Designing a minibinder against a Cytophagales sugar-nucleotide hydrolase

The target is UDP-2,4-diacetamido-2,4,6-trideoxy-beta-L-altropyranose hydrolase from Cytophagales, possibly just one domain of it.

Target sequence: MNRILFRADGNAQIGLGHVMRCLALADMLTGEFSMRFSIVEPTSEVSALIENAGLSVNPLPLSTQQADFLDQIQSDDIVVLDGYAFDESFQKAVQSRAKKLVFIDDLVAGHQVADVVINHAGGVATTDYDASSDTQFCLGPHYALLRPEFLQPEGFGEAPTAGPIFVSLGGADPQNTSLTVLEAIQQVDVTLPVHIVLGPFHPNRQAIEDARNKLPNLTILQNLSAPQMVSELQQCSLAITACSTISYEVCAINRPLIAIVTADNQARLAQFLSEEKLALSVNFPTLLTRMKPVLALDQLLKFAIQSFQFSPENTVETLANQRRFFDGRSPERFRTLFRQLSA

The starting design is a 92-residue minibinder: GYADAEAESGDGIYKVRVELDDDEVLGIFILSKKVNEVMALEAVLDVEKLGDDTLRVRGIYARYDKKGKLVEKHVVIEIDKKTNDAKAEVSD

Computed backbone of the complex, before any changes:
């Protein structure tokens, strides 16, 4: 059986994003490859997450991590790296030992030496990279690294016209954008149910609970499994999310989307979603600092919701564009790629 | 309250909203239909009363394109305070 060695880190300081992208890829390759995962000092929870995905865990000591990892590589290994610490010189050291090197990127920075670069971010072209002439690129949502429940070539059925408004602003939501979205919805005078998902570290859950006074059809959700998330998105008539992985999940389910920029590092994704008309993006500009804007974010969001609801051509075009970019076939593409790499 | 207007320029169609408290402009919001984006304008440049019933508001819509070049538009909105009707122009 052909061999894959994953290398990524995940902990409280850096989060689990790199690990989760690796596990998404591993799930697509299950049954065809023998897969191992090397990770610095994983907690028992993180180790269990990797083992439950069907991979053996190889813990690395922090102090010797690079040397120990390089010593593990065999000449028939395909190595997959995901992380910011794996610079050009380290990647060359991996290449001198491995059969092939695959690098999962989201920065578009530096000189790329890997045999394959995967970047599922939209709006990135090969010409944006400085790379070896031998580097193969897997770019954009056709290579989406999503949970398997979201990767269905047959799709998820037609968008309902009168289903709930679904709201998900991410795990921490430190500015409580969730509350501001609810305030905007209340002002639009919509009678549809509202389903909002809160992360475990949401800063002011009580304020969301109190919003029921003005939104009696508000349902507050937490700890949704992947199948539960699919069910919520299938039923919704509109999703309002942060510009993050959740917005890709909405596009994969094929539902109307308002995507809110909640952090500076979301700008490229927001630009992609808006320019390809996959979503209506909502952005708070600071390009010219001539004066502070006099703004209430709830009024901006109210304008966005009203503009989306009264422009039905946006809905038809958006759903068609989403289907083109998110066709549910990234597993097929990655299986083909890795079979070729292993030949 | 608010007043809405549409405007066309050489590079697209815009929907513009001015949020008001009496004669005070609280914000100017713009939808660019070409790039499917809603944002607040970067600055309000002036607010002018034209008689008792009309406000003229000037602002700047600005964003950086993919190549890092600043794209800047001037937005002028005239609002009839009695009807809340508005007209807008967007120019370079």
């Amino acid at each position: 059986m052909n061999r894959i060695l994953f290398r990524a880190d995940g902990n409280a300081q850096i989060g689990l994003g790199h690990v989760m992208r690796c596990l998404a890829l591993a799930d697509m390759l299950t049954g065809e490859f023998s897969m191992r995962f090397s990770i610095v000092e994983p907690t028992s929870e993180v180790s269990a997450l990797i083992e439950n995905a069907g991979l053996s865990v190889n813990p690395l000591p922090l102090s010797t991590q690079q040397a120990d990892f390089l010593d593990q590589i065999q000449s028939d290994d395909i190595v997959v790296l995901d992380g910011y610490a794996f610079d050009e010189s380290f990647q060359k050291a991996v290449q001198s030992r491995a059969k092939k090197l695959v690098f999962i990127d989201d920065l578009v920075a530096g000189h790329q030496v890997a045999d394959v670069v995967i970047n599922h971010a939209g709006g990135v072209a090969t010409t944006d990279y400085d790379a070896s002439s031998d580097t193969q690129f897997c770019l954009g949502p056709h290579y989406a690294l999503l949970r398997p429940e979201f990767l269905q070539p047959e799709g998820f059925g037609e968008a309902p016209t009168a289903g709930p408004i679904f709201v998900s602003l991410g795990g921490a939501d430190p500015q409580n954008t969730s509350l501001t979205v609810l305030e905007a919805i209340q002002q639009v005078d919509v009678t549809l149910p509202v389903h909002i998902v809160l992360g475990p570290f949401h800063p002011n859950r009580q304020a969301i609970e109190d919003a029921r006074n003005k939104l009696p059809n508000l349902t507050i959700l937490q700890n949704l499994s992947a199948p539960q998330m699919v069910s919520e998105l299938q039923q919704c008539s509109l999703a309002i999310t942060a510009c993050s992985t959740i917005s890709y999940e909405v596009c994969a389910i094929n539902r109307p989307l308002i995507a809110i920029v909640t952090a500076d590092n979301q700008a490229r994704l927001a630009q992609f979603l808006s320019e390809e008309k996959l979503a209506l993006s909502v952005n708070f500009p600071t390009l010219l600092t001539r004066m502070k804007p006099v703004l209430a974010l709830d009024q901006l969001l109210k304008f966005a919701i009203q503009s989306f609801q009264f422009s039905p051509e946006n809905t038809v075009e958006t759903l068609a564009n989403q289907r083109r970019f998110f066709d549910g076939r990234s597993p097929e593409r990655f299986r083909t790629l890795f079979r070729q790499l292993s030949a | 309250g608010y007043a809405d207007a549409e405007a066309e320029s050489g590079d697209g169609i815009y929907k513009v909203r001015v949020e008001l408290d009496d004669d005070e402009v609280l914000g100017i919001f713009i939808l660019s239909k070409k790039v499917n984006e809603v944002m607040a304008l970067e600055a309000v440049l002036d607010v002018e009363k034209l008689g008792d019933d009309t406000l003229r508001v000037r602002g700047i819509y600005a964003r950086y394109d993919k190549k890092g070049k600043l794209v800047e538009k001037h937005v002028v909105i005239e609002i009839d305070k009695k009807t809340n009707d508005a007209k807008a122009e967007v120019s370079d």

All the structures and binding outcomes here come from computation, and none has been measured.

The binder lays its fourth strand alongside a target strand, with its Asn36 and Val38 making backbone hydrogen bonds to the target's Ser281 and, for Val38, Asn283. Binder residues Lys15, Arg17, Phe29, Leu31 and Val38 gather around Phe303 on a target helix. Farther along, the binder's Glu42 and Tyr64 meet the target's Leu287. Each candidate carries substitutions in the parent sequence, meaning the best binder design so far.

1. The first candidate changes Ile30 to Val. This isoleucine, on the binder's third strand, only grazes the target's Phe303. Predicted binding goes down, and the parent sequence stays. Valine grazes the same ring, so the local contacts do not explain the drop, though elsewhere the binder's Lys33 loses a backbone hydrogen bond to the target's Lys277.

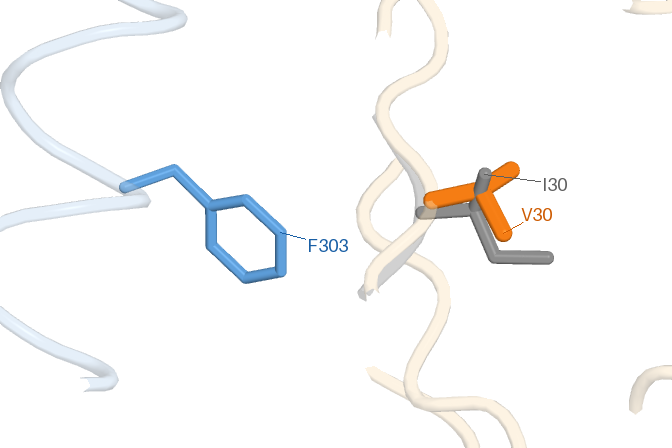
Ile30 to Val beside the target's Phe303, with the old side chain in gray, the new one in orange and the target in blue. Dashes in these pictures mark polar contacts in a single prediction; the text follows the consensus of the predictions, so the two can differ.

2. Next comes Met39 to Gln, on the fourth strand, where methionine rests against the target's Asn283. The substitution is predicted to be highly favorable for binding, and this candidate becomes the parent sequence. Glutamine keeps that contact and adds a hydrogen bond to the target's Thr286. An amide of similar reach probably suits these polar neighbors better than methionine's greasy thioether.

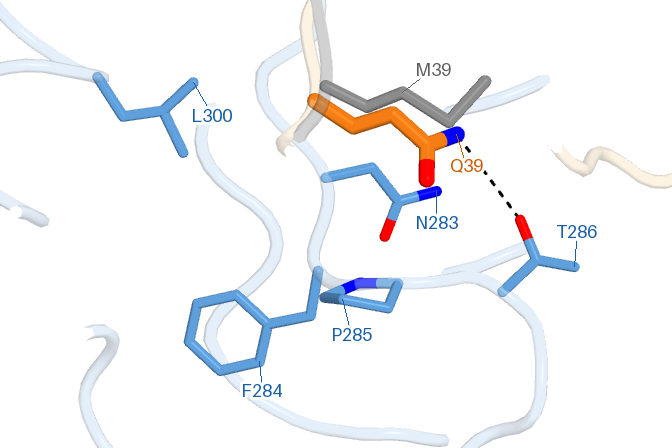
Met39 to Gln, with target residues including Asn283, Pro285 and Thr286.

3. Consider Val35 to Gln together with Glu42 to Asn, both in loops. Val35 touches the target's Glu275 and makes a backbone hydrogen bond to Ser274. Glu42 lies against the target's Pro285 and Leu287 and bonds to the backbone of Thr286 and Leu287. Modelled affinity is sharply lowered, so neither substitution is kept. Gln35 retains the backbone bond but leaves Glu275, while Asn42 trades the old contacts for a backbone bond to the target's Thr289. Either loss could be responsible.

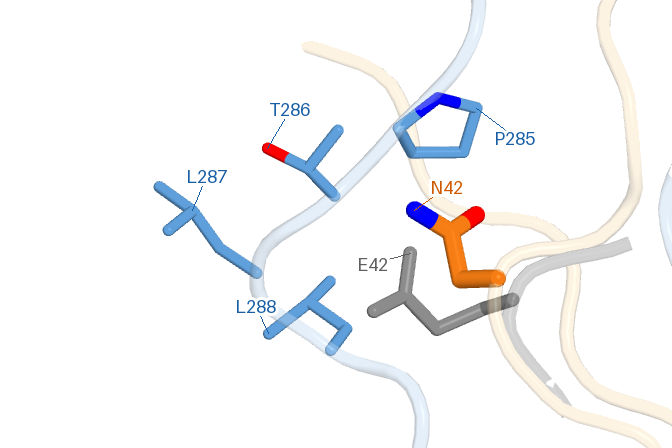
Glu42 to Asn near the target's Pro285, Thr286, Leu287 and Leu288.

4. This candidate pairs Gln39 to Ile with Ala62 to Val. Gln39 contacts the target's Asn283 and Thr286, and Ala62, on the sixth strand, makes a backbone hydrogen bond to that same threonine. The variant is predicted to bind far less avidly than the parent sequence and is set aside. It has no reliable modelled placement on the target. Losing the amide or crowding the site with branched side chains might be the cause.

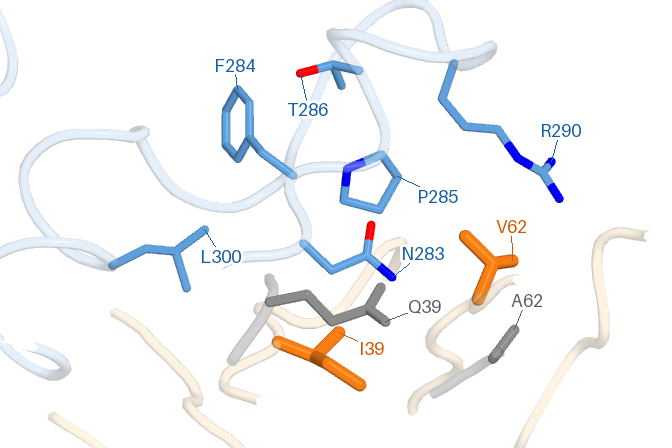
Gln39 to Ile and Ala62 to Val, with target residues including Asn283, Thr286 and Arg290.

5. Ile30 to Leu alters the third-strand residue that brushes the target's Phe303. According to the prediction, it makes the binder much worse at holding the target, and the parent sequence stands. Leucine brushes the ring just as lightly, and the contacts offer little explanation. Since valine also fared worse, the binder's own fold may depend on isoleucine's particular size and shape.

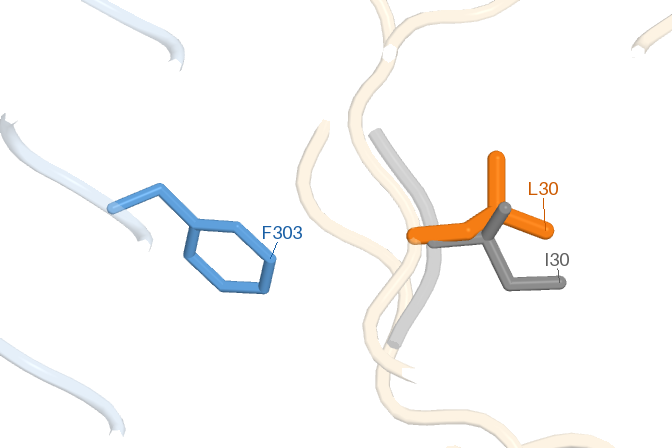
Ile30 to Leu beside the target's Phe303.

6. Here Leu31 to Tyr comes with Tyr64 to Leu. Leu31, on the third strand, leans on the target's Phe303. Tyr64, on the sixth, now touches the target's Thr286 and makes a backbone hydrogen bond to Gln271. In predicted binding the candidate is superior to the parent sequence, and both substitutions carry forward. Tyr31 reaches across the target's Leu280, Phe303, Ser307 and Ser311 and hydrogen-bonds to Ser311 and Asn314, whereas Leu64 makes only glancing contacts. A ring tipped with a hydroxyl plausibly suits this partly nonpolar, partly polar patch, although neither substitution is tested alone.

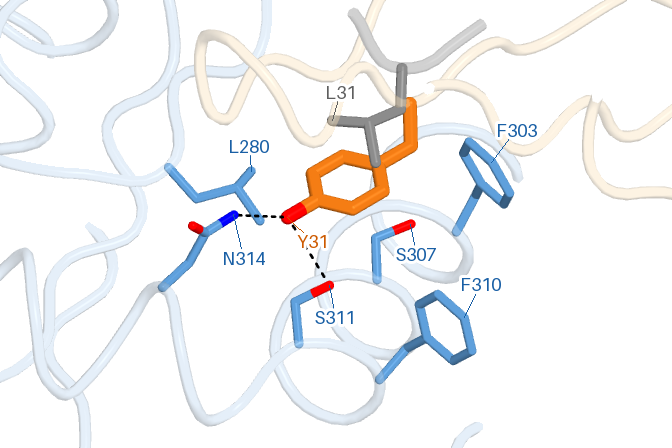
Leu31 to Tyr among the target's Leu280, Phe303, Ser307, Phe310, Ser311 and Asn314.

7. The next pair is Phe29 to Ile and Lys33 to Tyr. Phe29, on the third strand, sits against the target's Gln299, Leu300 and Phe303. From its loop, Lys33 forms a salt bridge with the target's Glu313, touches Phe310 and makes backbone bonds to Lys277 and Asn314. Computed binding falls steeply, and the pair is dropped. Ile29 exchanges Gln299 for the target's Leu295, while Tyr33 keeps only the bond to Lys277. The lost charge pairing is a plausible cause, but the smaller side chain at binder position 29 may also matter.

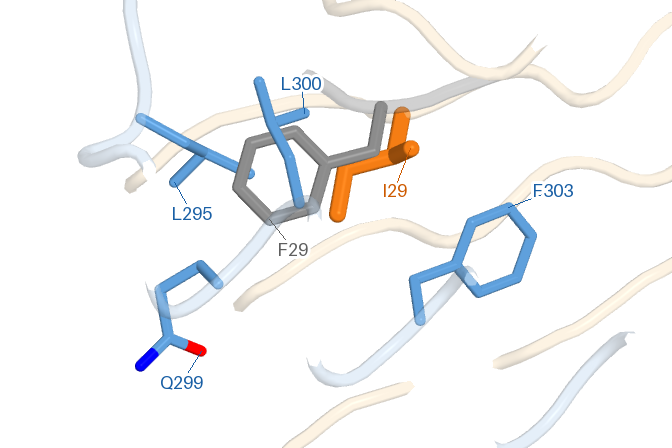
Phe29 to Ile with the target's Leu295, Gln299, Leu300 and Phe303.

8. This candidate combines Glu19 to Ile with Gly59 to Ala. Glu19, on the second strand, rests on the target's Gln299, and Gly59, on the sixth, has no lasting contact with the target. The combination is predicted to be favorable for binding and becomes the parent sequence. Ile19 still meets Gln299, Ala59 stays out of the interface, and the binder's Arg17 shifts its hydrogen bonding from the target's Gln306 to Gln299. Both new residues generally suit strands better than those they replace, so a steadier sheet may explain the gain.

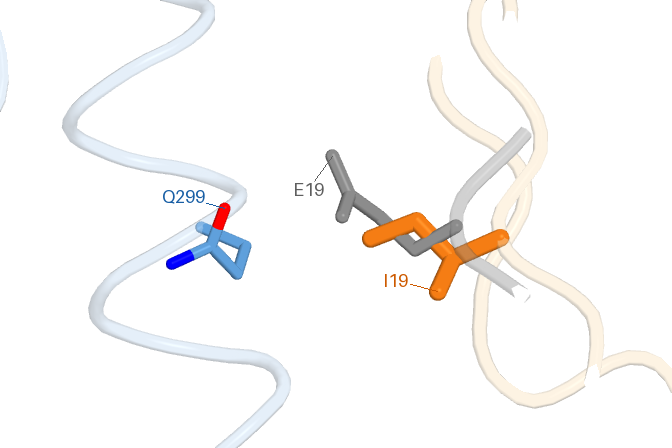
Glu19 to Ile beside the target's Gln299.

9. Take Glu37 to Lys with Glu42 to Lys. Glu37, on the fourth strand, skims the target's Ser274, Ser281 and Asn283, while Glu42 now lies against the target's Thr286. Relative to the parent sequence, expected affinity is greatly lowered, and both glutamates stay. Lys37 skims the same residues, but Lys42 finds no stable partner. Both replacements tried at binder position 42 give up contact with Thr286, which hints that glutamate fits there, though each came with another substitution.

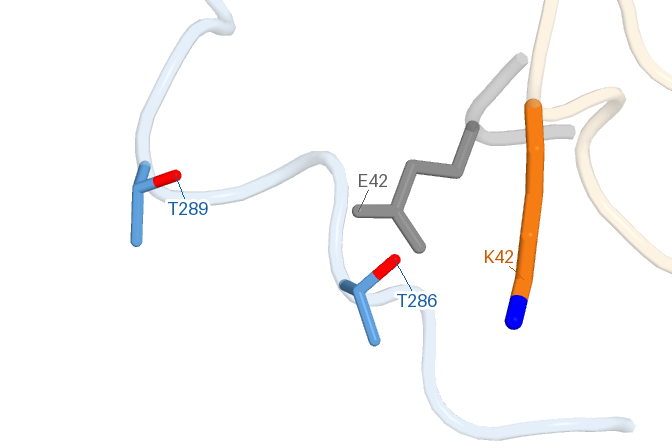
Glu42 to Lys near the target's Thr286 and Thr289.

10. Glu8 to Asp and Lys15 to Glu change the first and second strands. Both original residues touch the target's Phe310, and Lys15 also lies on Phe303. The variant is expected to bind much less avidly than the parent sequence, which is retained. Asp8 loses steady contact, Glu15 scarcely reaches Phe303, and the binder's Arg17 returns from the target's Gln299 to Gln306. Both replacements are shorter and probably cover the aromatic rings less well, though the charge reversal could contribute.

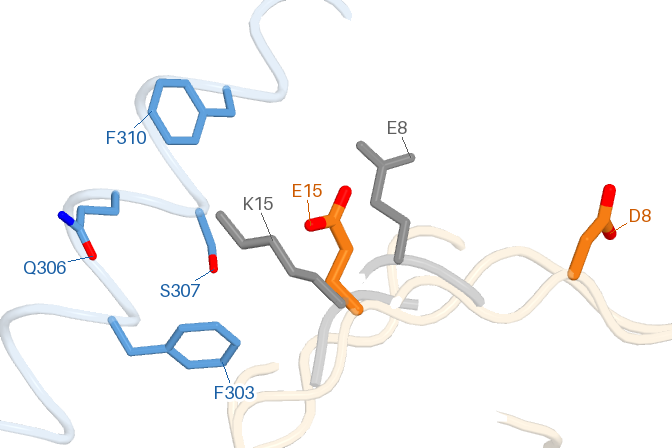
Lys15 to Glu and Glu8 to Asp with the target's Phe303, Gln306, Ser307 and Phe310.

11. Now comes Val38 to Thr. Besides pairing with the target strand, this valine nestles among the target's Leu280, Val282, Phe303 and Ala304. The prediction has the binder becoming far worse at holding the target, so valine stays. No dependable bound arrangement emerges. Threonine has nearly the same shape, so the likely cost is burying a hydroxyl among nonpolar side chains.

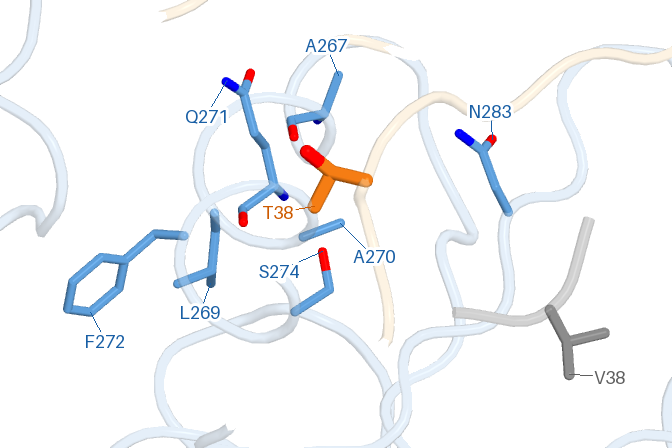
Val38 to Thr, overlaid on the parent's pose, with target residues including Gln271, Phe272, Ser274 and Asn283.

12. This candidate joins Gly27 to Asp with Leu41 to Tyr. Gly27, on the third strand, makes no consistent target contact, and the loop residue Leu41 just reaches the target's Thr286. In modelled binding the candidate is far inferior to the parent sequence and is discarded. Its position on the target is too uncertain for contacts to explain this. Added charge or bulk may distort the binder or obstruct its approach.

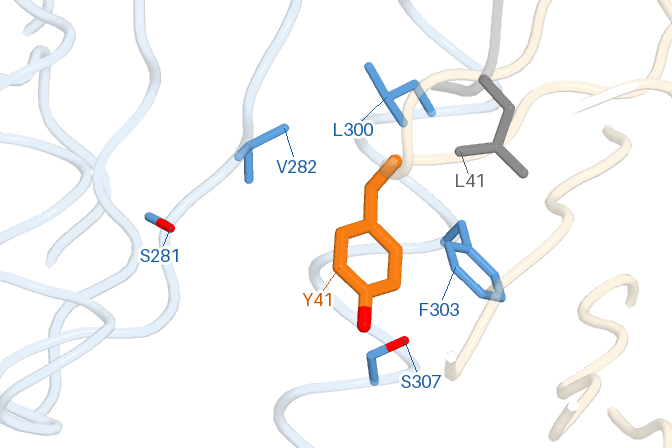
Leu41 to Tyr, overlaid on the parent's pose, with target residues including Val282, Leu300 and Phe303.

13. Arg63 to Tyr replaces a sixth-strand residue that hydrogen-bonds to the target's Ser274 and forms a salt bridge with Glu275. Predicted binding goes down, and arginine is kept. Tyr63 only brushes Glu275. A neutral ring cannot supply the complementary charge, which probably accounts for the decline.

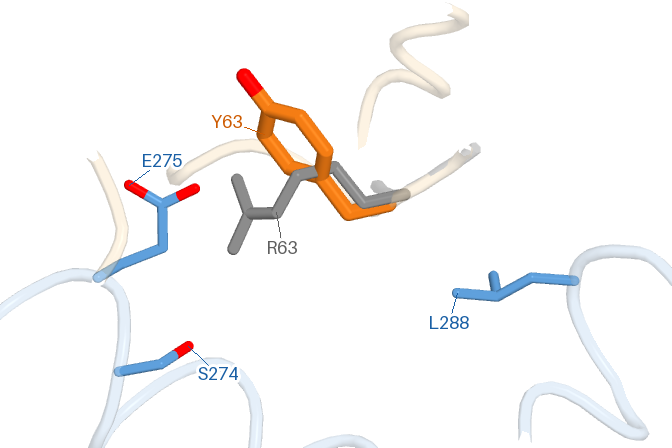
Arg63 to Tyr with the target's Ser274, Glu275 and Leu288.

14. Here Arg17 to Ile accompanies Arg63 to Tyr. Arg17, on the second strand, bonds to the side chain and backbone of the target's Gln299 and lies on Phe303, close to the like-charged Lys302. Arg63 engages the target's Ser274 and Glu275. The pair is predicted to be very unfavorable for binding and is not adopted. Ile17 keeps only the Phe303 contact, and Tyr63 has no steady partner. The drop exceeds that for Arg63 to Tyr alone, suggesting that Arg17's hydrogen bonds outweigh any repulsion from Lys302.

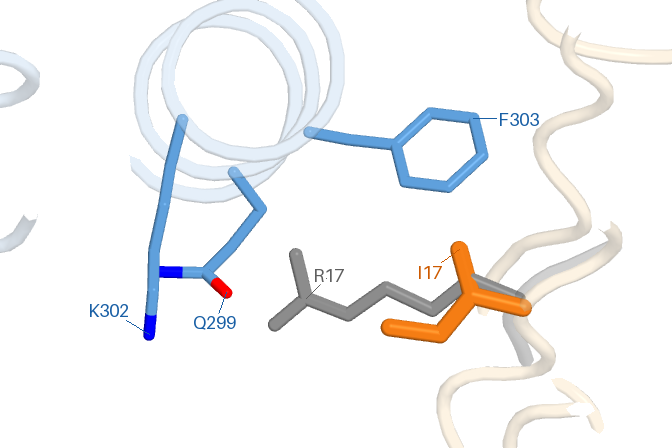
Arg17 to Ile beside the target's Gln299, Lys302 and Phe303.

The best design overall is candidate 8, which carries Glu19 to Ile, Leu31 to Tyr, Met39 to Gln, Gly59 to Ala and Tyr64 to Leu. It is predicted to bind far better than the starting design, with a confidently modelled interface.

Final sequence: GYADAEAESGDGIYKVRVILDDDEVLGIFIYSKKVNEVQALEAVLDVEKLGDDTLRVRAIYARLDKKGKLVEKHVVIEIDKKTNDAKAEVSD

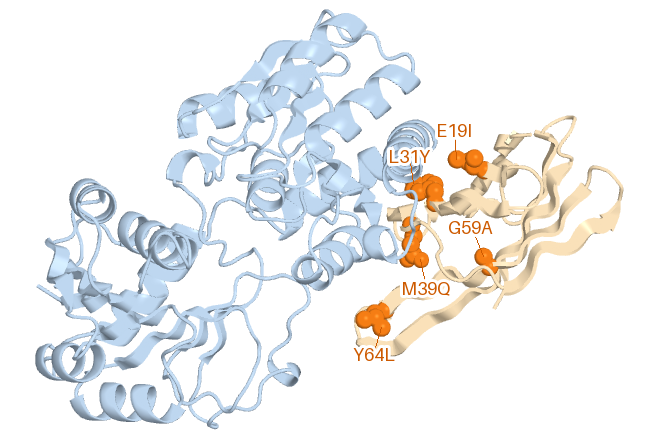
The whole final complex, with the target in pale blue, the binder in pale orange and side chains that differ from the start as orange spheres.

The predictions favor a binder that pairs with the target strand at Ser281 and Asn283 while covering the nonpolar surface around the target's Phe303. Binder residues Asn36 and Val38 provide the pairing, and position 38 appears to need a nonpolar side chain. Glutamine at binder position 39 is the only gain traced to a single substitution, although its hydrogen bond to the target's Thr286 is absent from the final model. Paired substitutions point more tentatively to aromatic rings at binder positions 29 and 31, with a hydroxyl at 31, and to Ile19 and Ala59 in the sheet.

Around this center, the predictions favor long, charged binder side chains: Glu8 and Lys15 over the target's Phe310, Arg17 at its Gln299, Glu42 at its Thr286, and Lys33 and Arg63 opposite its Glu313 and Glu275, respectively. They argue against shortening these side chains or removing their charges, placing a hydroxyl at binder position 38, or combining Asp27 with Tyr41. They also favor keeping the binder's Ile30, where even conservative substitutions weaken predicted binding despite its slight contact with the target.